Target, a kinase inhibitor protein from Pseudomonadota: MFKLWSNSYKEGDTMPKAQCFNGMGQDGDNLSPSLFWENAPKGTKSFVITMFDPDAPTGSGWWHWVVVNIPATVTHLEEGASSKKMPEDSIQIRNDFSFYEYGGAAPPPGVKHRYIITIHAMDVEKLDITKDVSPAFVGFNTHFHSLGSAQLTCFVETEK

Starting minibinder: SDLPPSEVARLYLNWVREFVAMFRRGVAAARRAGDPIAERANREKLEMFQRIEAKAEARYAREVREDRRRRGQ

Every structure and outcome here is a computed prediction, untested by experiment.

## Variant 1

Q: The binder's Arg25 has no steady target contact, while Ala41, in helix 2, rests against the target's Arg94. Is R25K with A41L predicted to be harmful or helpful?

A: Harmful, apparently, so both mutations are dropped. No reliable pose emerges. Leucine may crowd Arg94, though the two changes cannot be separated.

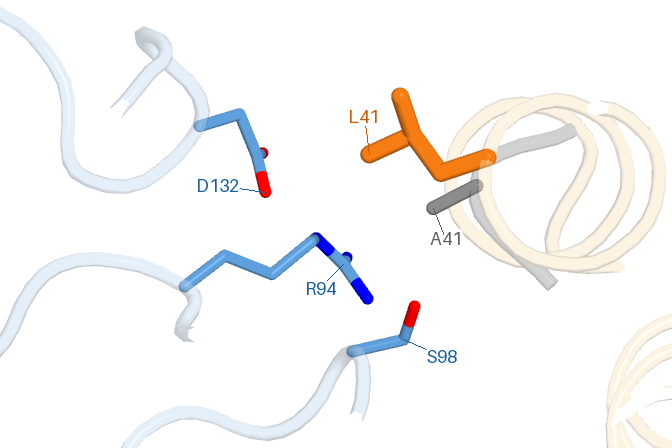
A41L beside the target's Arg94, Ser98 and Asp132, with the old side chain gray, the new one orange and target residues blue. These views use one predicted model apiece and draw its polar contacts as dashes; the discussion ignores those that don't recur across predictions.

## Variant 2

Q: Ala38, in helix 2, makes no lasting contact. Will the target be bound less tightly in the model after A38D?

A: No, more tightly, by prediction. Asp38 meets the target's Arg94 and forms a salt bridge, and pairing these opposite charges probably explains the gain. A38D joins the parent sequence.

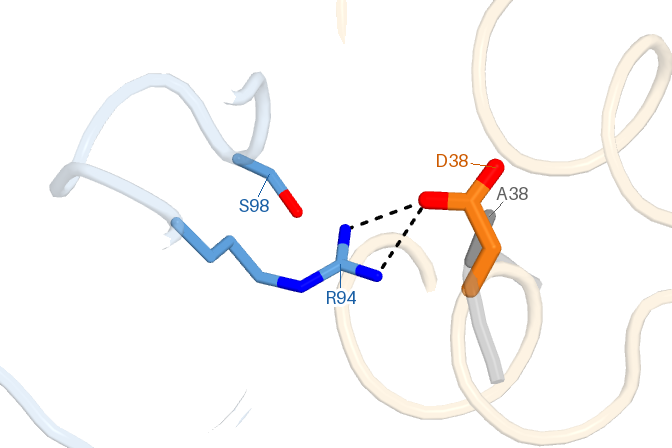
A38D with the target's Arg94 and Ser98.

## Variant 3

Q: Phe23, in helix 1, lies against the target's Trp62, Phe97 and Ser98. Suppose someone swapped in F23S. Would that be a predicted upgrade for binding?

A: No, a large downgrade, with no credible pose. Small, polar serine presumably cannot replace a ring nestled against two aromatic side chains.

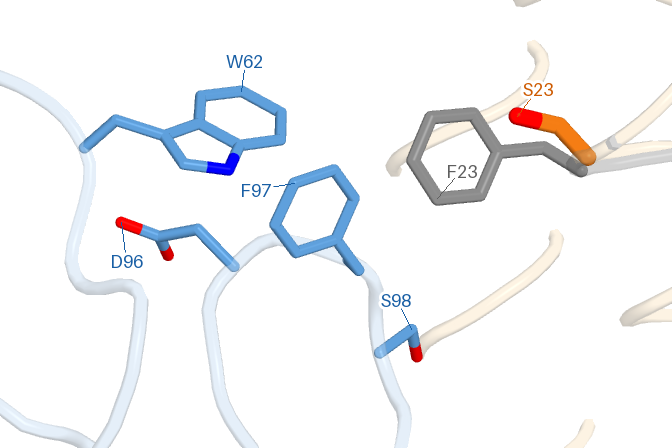
F23S overlaid on the parent's pose, with the target's Trp62, Asp96, Phe97 and Ser98.

## Variant 4

Q: The binder's Ser1 grazes the target's Lys160, and Phe49, in helix 2, leans on the target's Trp62. Does S1Y with F49V compromise predicted recognition?

A: Yes, severely, and the binder's placement becomes uncertain. Valine may be too short to reach Trp62, although Tyr1 could contribute.

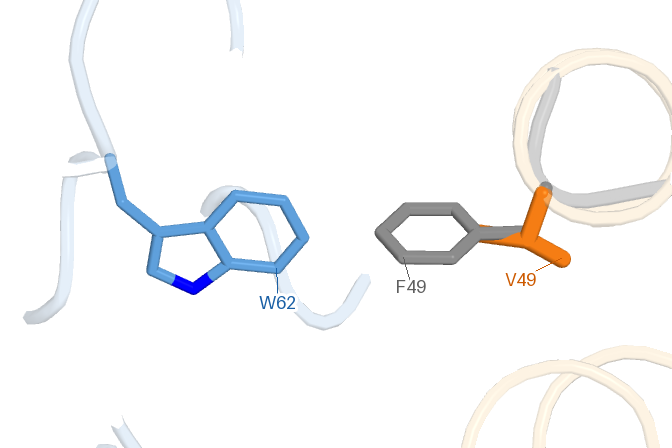
F49V overlaid on the parent's pose, with the target's Trp62.

## Variant 5

Q: Trp15, in helix 1, covers the target's Pro107, Pro108 and Pro109 and hydrogen-bonds to the backbone of Ala106 and Pro107. The binder's Ile37 touches the target's Asp132. Is W15L with I37N predicted to be harmful or helpful?

A: Very harmful, apparently, leaving no dependable pose. Leucine lacks tryptophan's flat face and hydrogen-bond donor, a plausible cause, but Asn37 may share the blame.

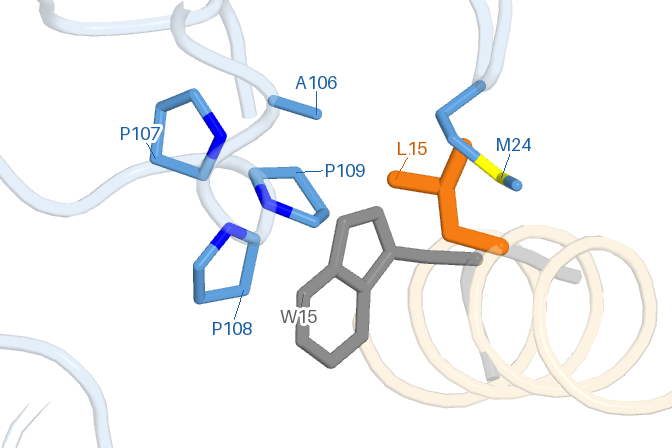
W15L overlaid on the parent's pose, with the target's Met24, Ala106 and Pro107 to Pro109.

## Variant 6

Q: In helix 2, Ile37 meets the target's Asp132 and Asp38 pairs with the target's Arg94. Is the target expected to be bound less tightly after I37L and D38P?

A: Yes, far less tightly in the model, which settles on no pose. Proline removes the charge and may distort the helix. Leucine's part is unknown.

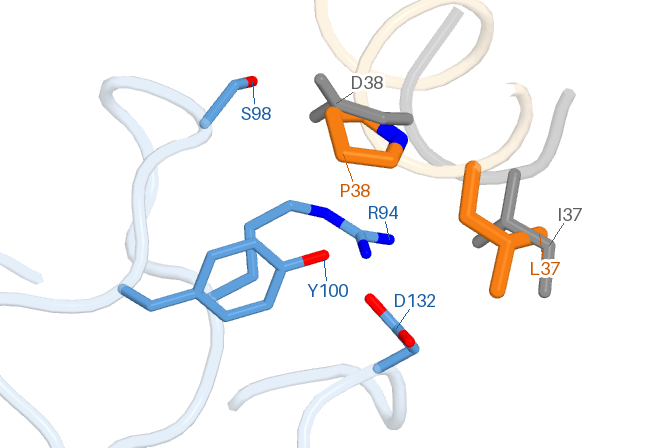
D38P and I37L with the target's Arg94, Ser98, Tyr100 and Asp132.

## Variant 7

Q: The binder's Tyr12 touches the target's Pro108, and Phe49 the target's Trp62. Suppose someone swapped in Y12F and F49M. Would predicted binding get an upgrade?

A: No, a downgrade. Phe12 keeps Pro108 and adds the target's Pro57, but Met49 has no steady contact, and the binder's Lys45 loses its hydrogen bond to the target's Asp96 backbone. As with valine, losing the ring at 49 is a likely cause.

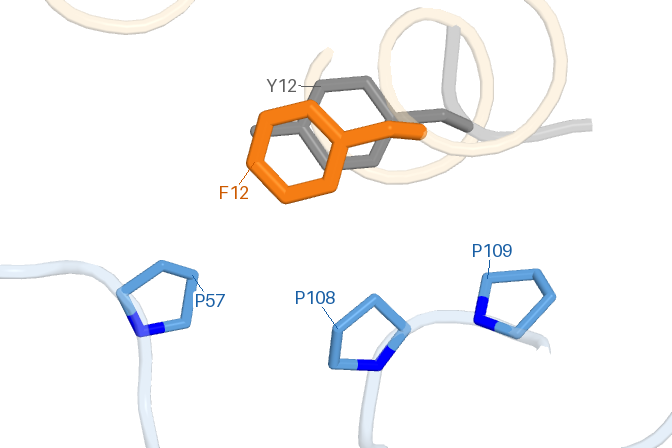
Y12F with the target's Pro57, Pro108 and Pro109.

## Variant 8

Q: The binder's Ser1 brushes the target's Lys160, and Ala41 adjoins the target's Arg94. Does S1Y with A41N compromise recognition in the model?

A: Yes, predicted recognition suffers. Tyr1 finds no stable partner, while Asn41 still touches Arg94. The contacts explain little, though position 41 may prefer a small residue.

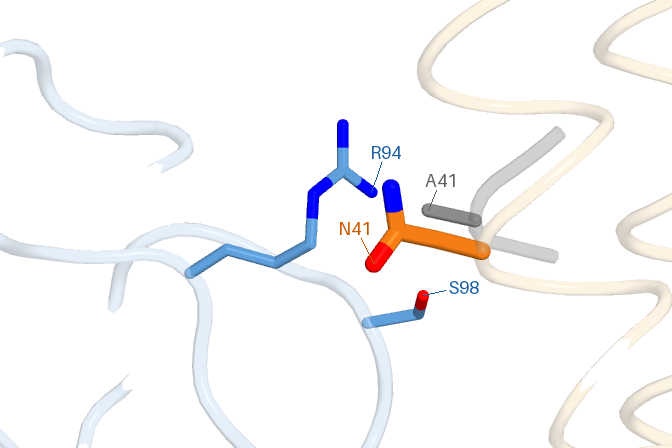
A41N with the target's Arg94 and Ser98.

## Variant 9

Q: Ala41 sits by the target's Arg94. Lys45, also in helix 2, holds the target's Asp96 through a salt bridge and a backbone hydrogen bond. Is A41M with K45F predicted to be harmful or helpful?

A: Very harmful, apparently, and no trustworthy pose remains. Phenylalanine can make neither of lysine's bonds, and methionine may crowd position 41.

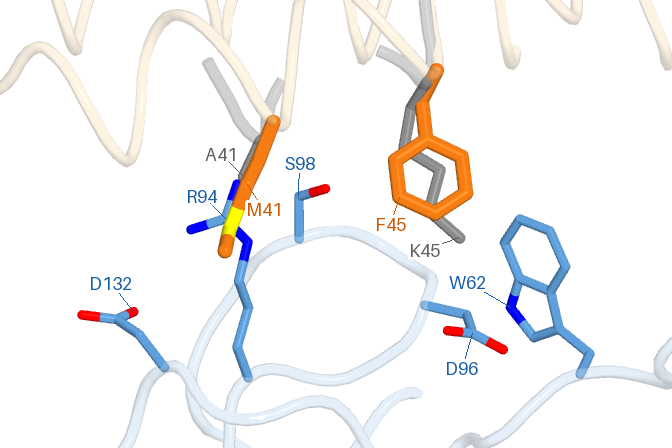
K45F and A41M with the target's Trp62, Arg94, Asp96, Ser98 and Asp132.

## Variant 10

Q: The binder's Asn42 skims the target's Arg94 and Ser98, while Lys45 bonds to the target's Asp96. Will modelled binding be less tight after N42Q and K45R?

A: Yes, it is predicted to loosen. Arg45 keeps both bonds, Gln42 skims only Ser98, and the binder's Met22 loses the target's Phe21. Preserving the charge may not preserve the fit, but either mutation could be responsible.

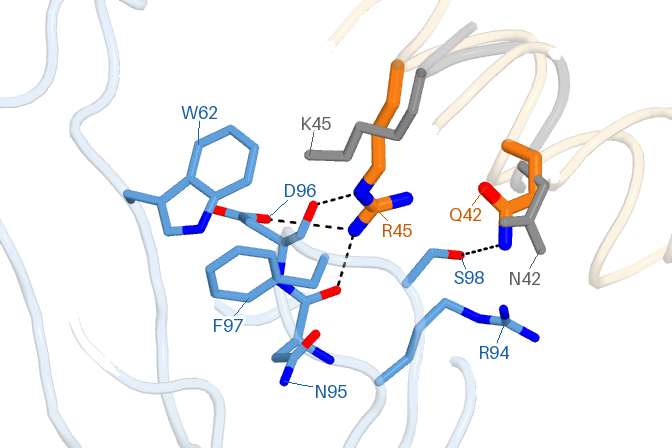
K45R and N42Q with the target's Trp62 and Arg94 to Ser98.

## Variant 11

Q: In helix 1, Glu18 touches the target's Met24, and Met22 touches the target's Phe21, Met24 and Phe97. Suppose someone swapped in E18D and M22F. Would that be an upgrade for computed binding?

A: Yes, an upgrade, and both enter the parent sequence. Asp18 keeps Met24, while Phe22 retains methionine's partners and adds the target's Phe99. A ring plausibly fills this aromatic patch better, though neither mutation is tried alone.

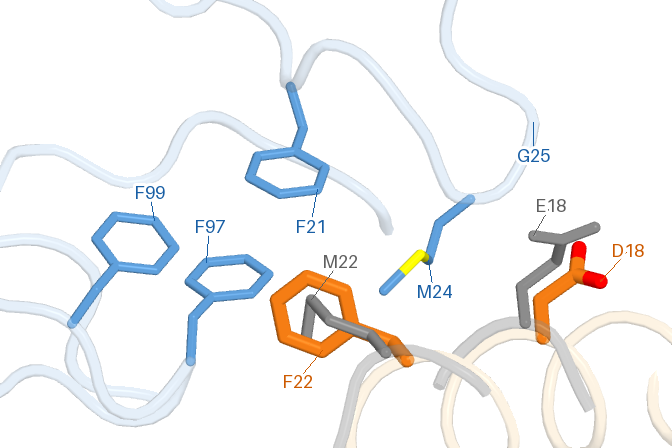
M22F and E18D with the target's Phe21, Met24, Gly25, Phe97 and Phe99.

## Variant 12

Q: Leu3, in the binder's opening loop, touches the target's Lys160, and Phe22 occupies the aromatic patch. Does L3E with F22V compromise predicted recognition?

A: Yes, badly, with no convincing pose. Valine probably fills less of the patch than either methionine or phenylalanine, while Glu3's effect is unresolved.

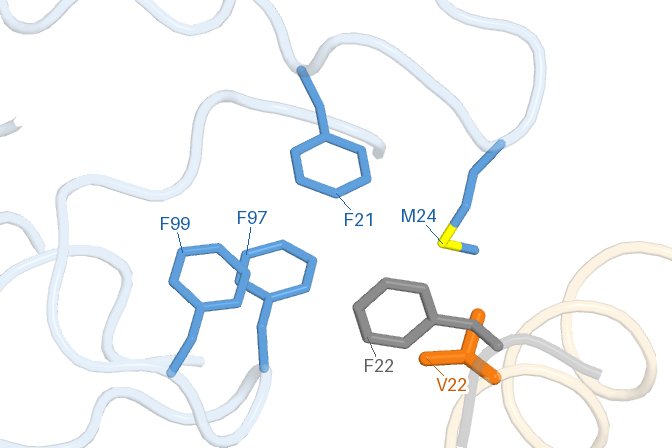
F22V with the target's Phe21, Met24, Phe97 and Phe99.

## Variant 13

Q: The binder's Leu3 rests on the target's Lys160, and Lys45 pairs with the target's Asp96. Is L3D with K45L predicted to be harmful or helpful?

A: Very harmful, apparently, and the pose is unreliable. Leucine offers Asp96 no positive charge, although this pair cannot tell us which mutation matters.

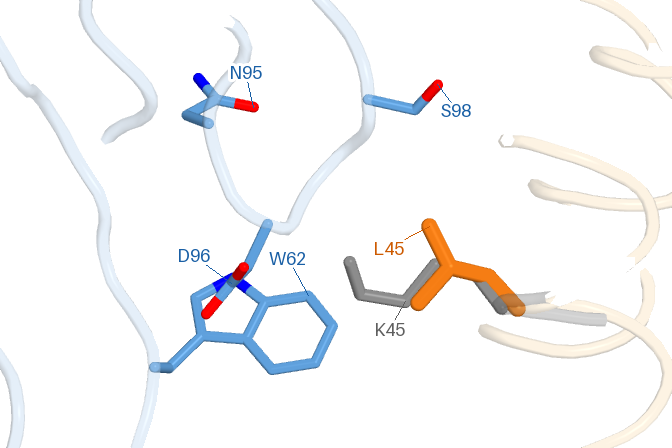
K45L with the target's Trp62, Asn95, Asp96 and Ser98.

## Variant 14

Q: The binder's Lys45 bonds to both the side chain and backbone of the target's Asp96. Is the target predicted to be bound less tightly after K45L alone?

A: Yes, far less tightly in the model, again without a clear pose. K45L is therefore damaging by itself, probably because both polar bonds disappear.

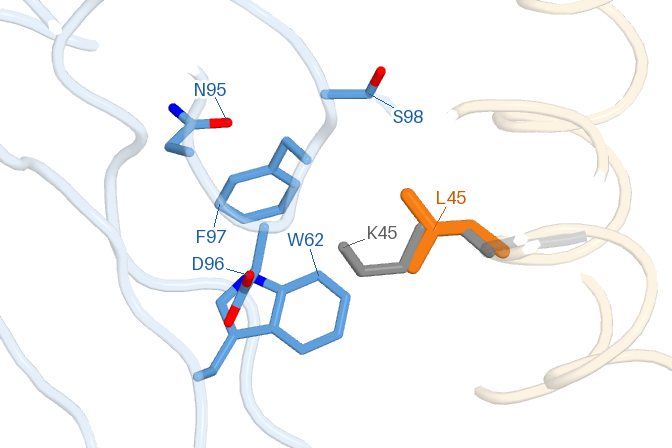
K45L with the target's Trp62 and Asn95 to Ser98.

## Variant 15

Q: The binder's Phe23 nestles against the target's Trp62 and Phe97. Suppose someone swapped in F23W. Would that upgrade predicted binding?

A: No, it is a downgrade, though milder than serine. Trp23 keeps both partners, so contacts do not explain the loss. The larger ring may fit awkwardly.

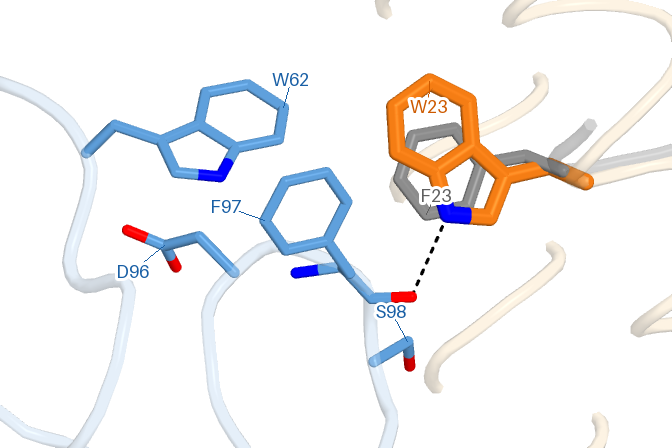
F23W with the target's Trp62, Asp96, Phe97 and Ser98.

## Variant 16

Q: In helix 1, Leu11 touches the target's Lys160, and Arg25 has no steady partner. Does L11E with R25K compromise recognition in the model?

A: No, predicted recognition is about unchanged, and the parent sequence stays. Glu11 forms a salt bridge with Lys160, and Lys25 remains unengaged. The binder's Phe19 gains the target's Ala106, but Leu3 loses Lys160, so gains and losses may cancel. R25K seems tolerated, pointing to A41L as the trouble in variant 1.

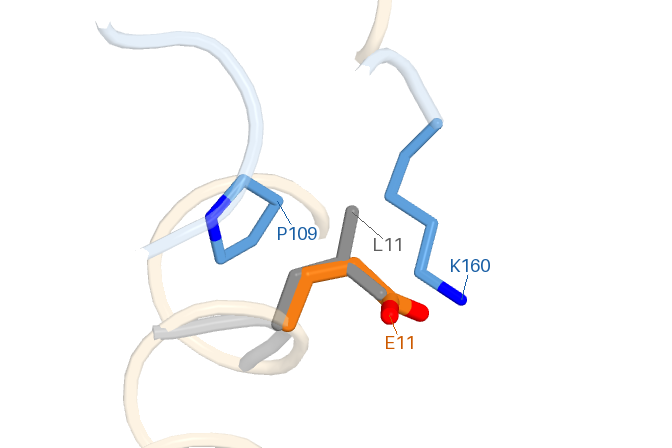
L11E with the target's Pro109 and Lys160.

## Variant 17

Q: In helix 1, Val8 makes no consistent contact, while Phe19 meets the target's Met24, Trp62 and Phe97. Is V8D with F19Y predicted to be harmful or helpful?

A: Helpful, apparently, and both join the parent sequence. Asp8 forms a salt bridge with the target's Lys160. Tyr19 keeps phenylalanine's partners and reaches the target's Ala106, hydrogen-bonding to its backbone. Either new bond might outweigh the binder's Tyr12 letting go of the target's Pro108.

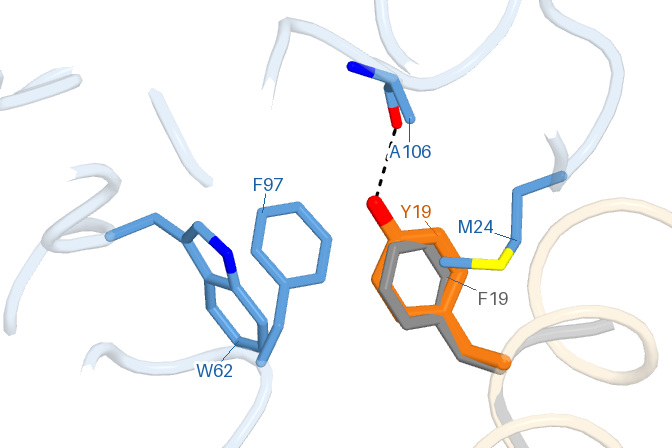
F19Y with the target's Met24, Trp62, Phe97 and Ala106.

## Variant 18

Q: The binder's Tyr19 and Phe23 both touch the target's Trp62 and Phe97, with Tyr19 also reaching Met24 and Ala106. Will the target be bound less tightly in the model after Y19A and F23Y?

A: Yes, predicted binding weakens greatly and no firm pose is found. Alanine gives up a ring and a hydrogen bond, and the hydroxyl of Tyr23 may also fit poorly.

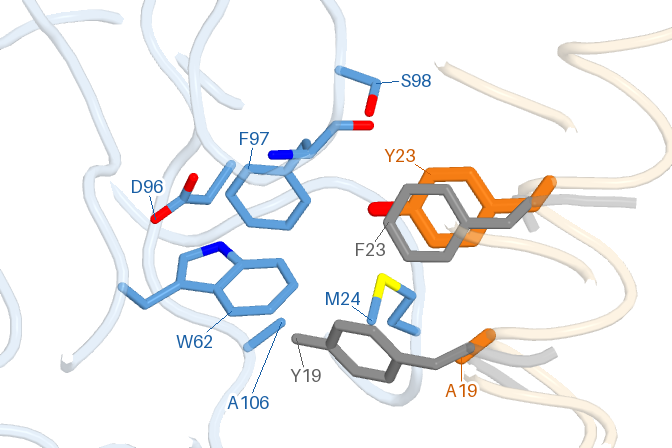
F23Y and Y19A with the target's Met24, Trp62, Asp96, Phe97, Ser98 and Ala106.

## What the predictions favor

The best design is variant 17, carrying V8D, E18D, F19Y, M22F and A38D. It has a confidently modelled interface and is predicted to bind far better than the starting minibinder.

Final sequence: SDLPPSEDARLYLNWVRDYVAFFRRGVAAARRAGDPIDERANREKLEMFQRIEAKAEARYAREVREDRRRRGQ

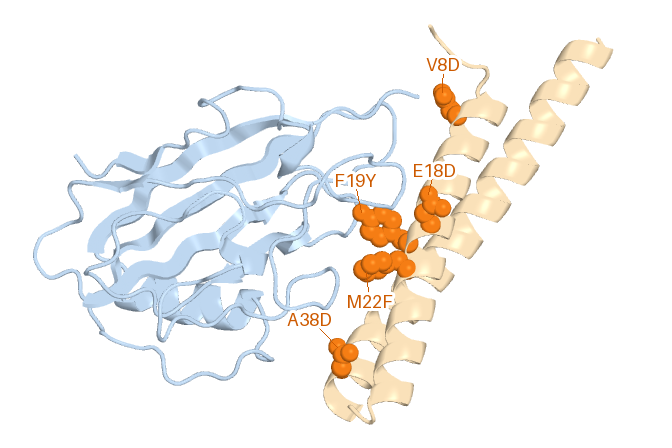
The final complex, with the target pale blue, the binder pale orange and the mutated side chains as orange spheres.

The predictions favor aromatic binder residues over the target's nonpolar surface. Trp15 covers the target's proline-rich loop, while Tyr19, Phe22, Phe23 and Phe49 spread across the target's Phe21, Met24, Trp62, Phe97 and Phe99. Trp15 and Tyr19 also hydrogen-bond to the target's backbone.

Around these rings, the predictions favor complementary charges: the binder's Lys45 for the target's Asp96, Asp38 for the target's Arg94 and possibly Asp8 for the target's Lys160. A new salt bridge does not guarantee a gain, as the Glu11 variant shows.

The clearest things to avoid, each tested alone, are serine or tryptophan at binder position 23 and leucine at 45. Paired mutations also caution against shrinking the other rings, enlarging Ala41 or putting proline at 38.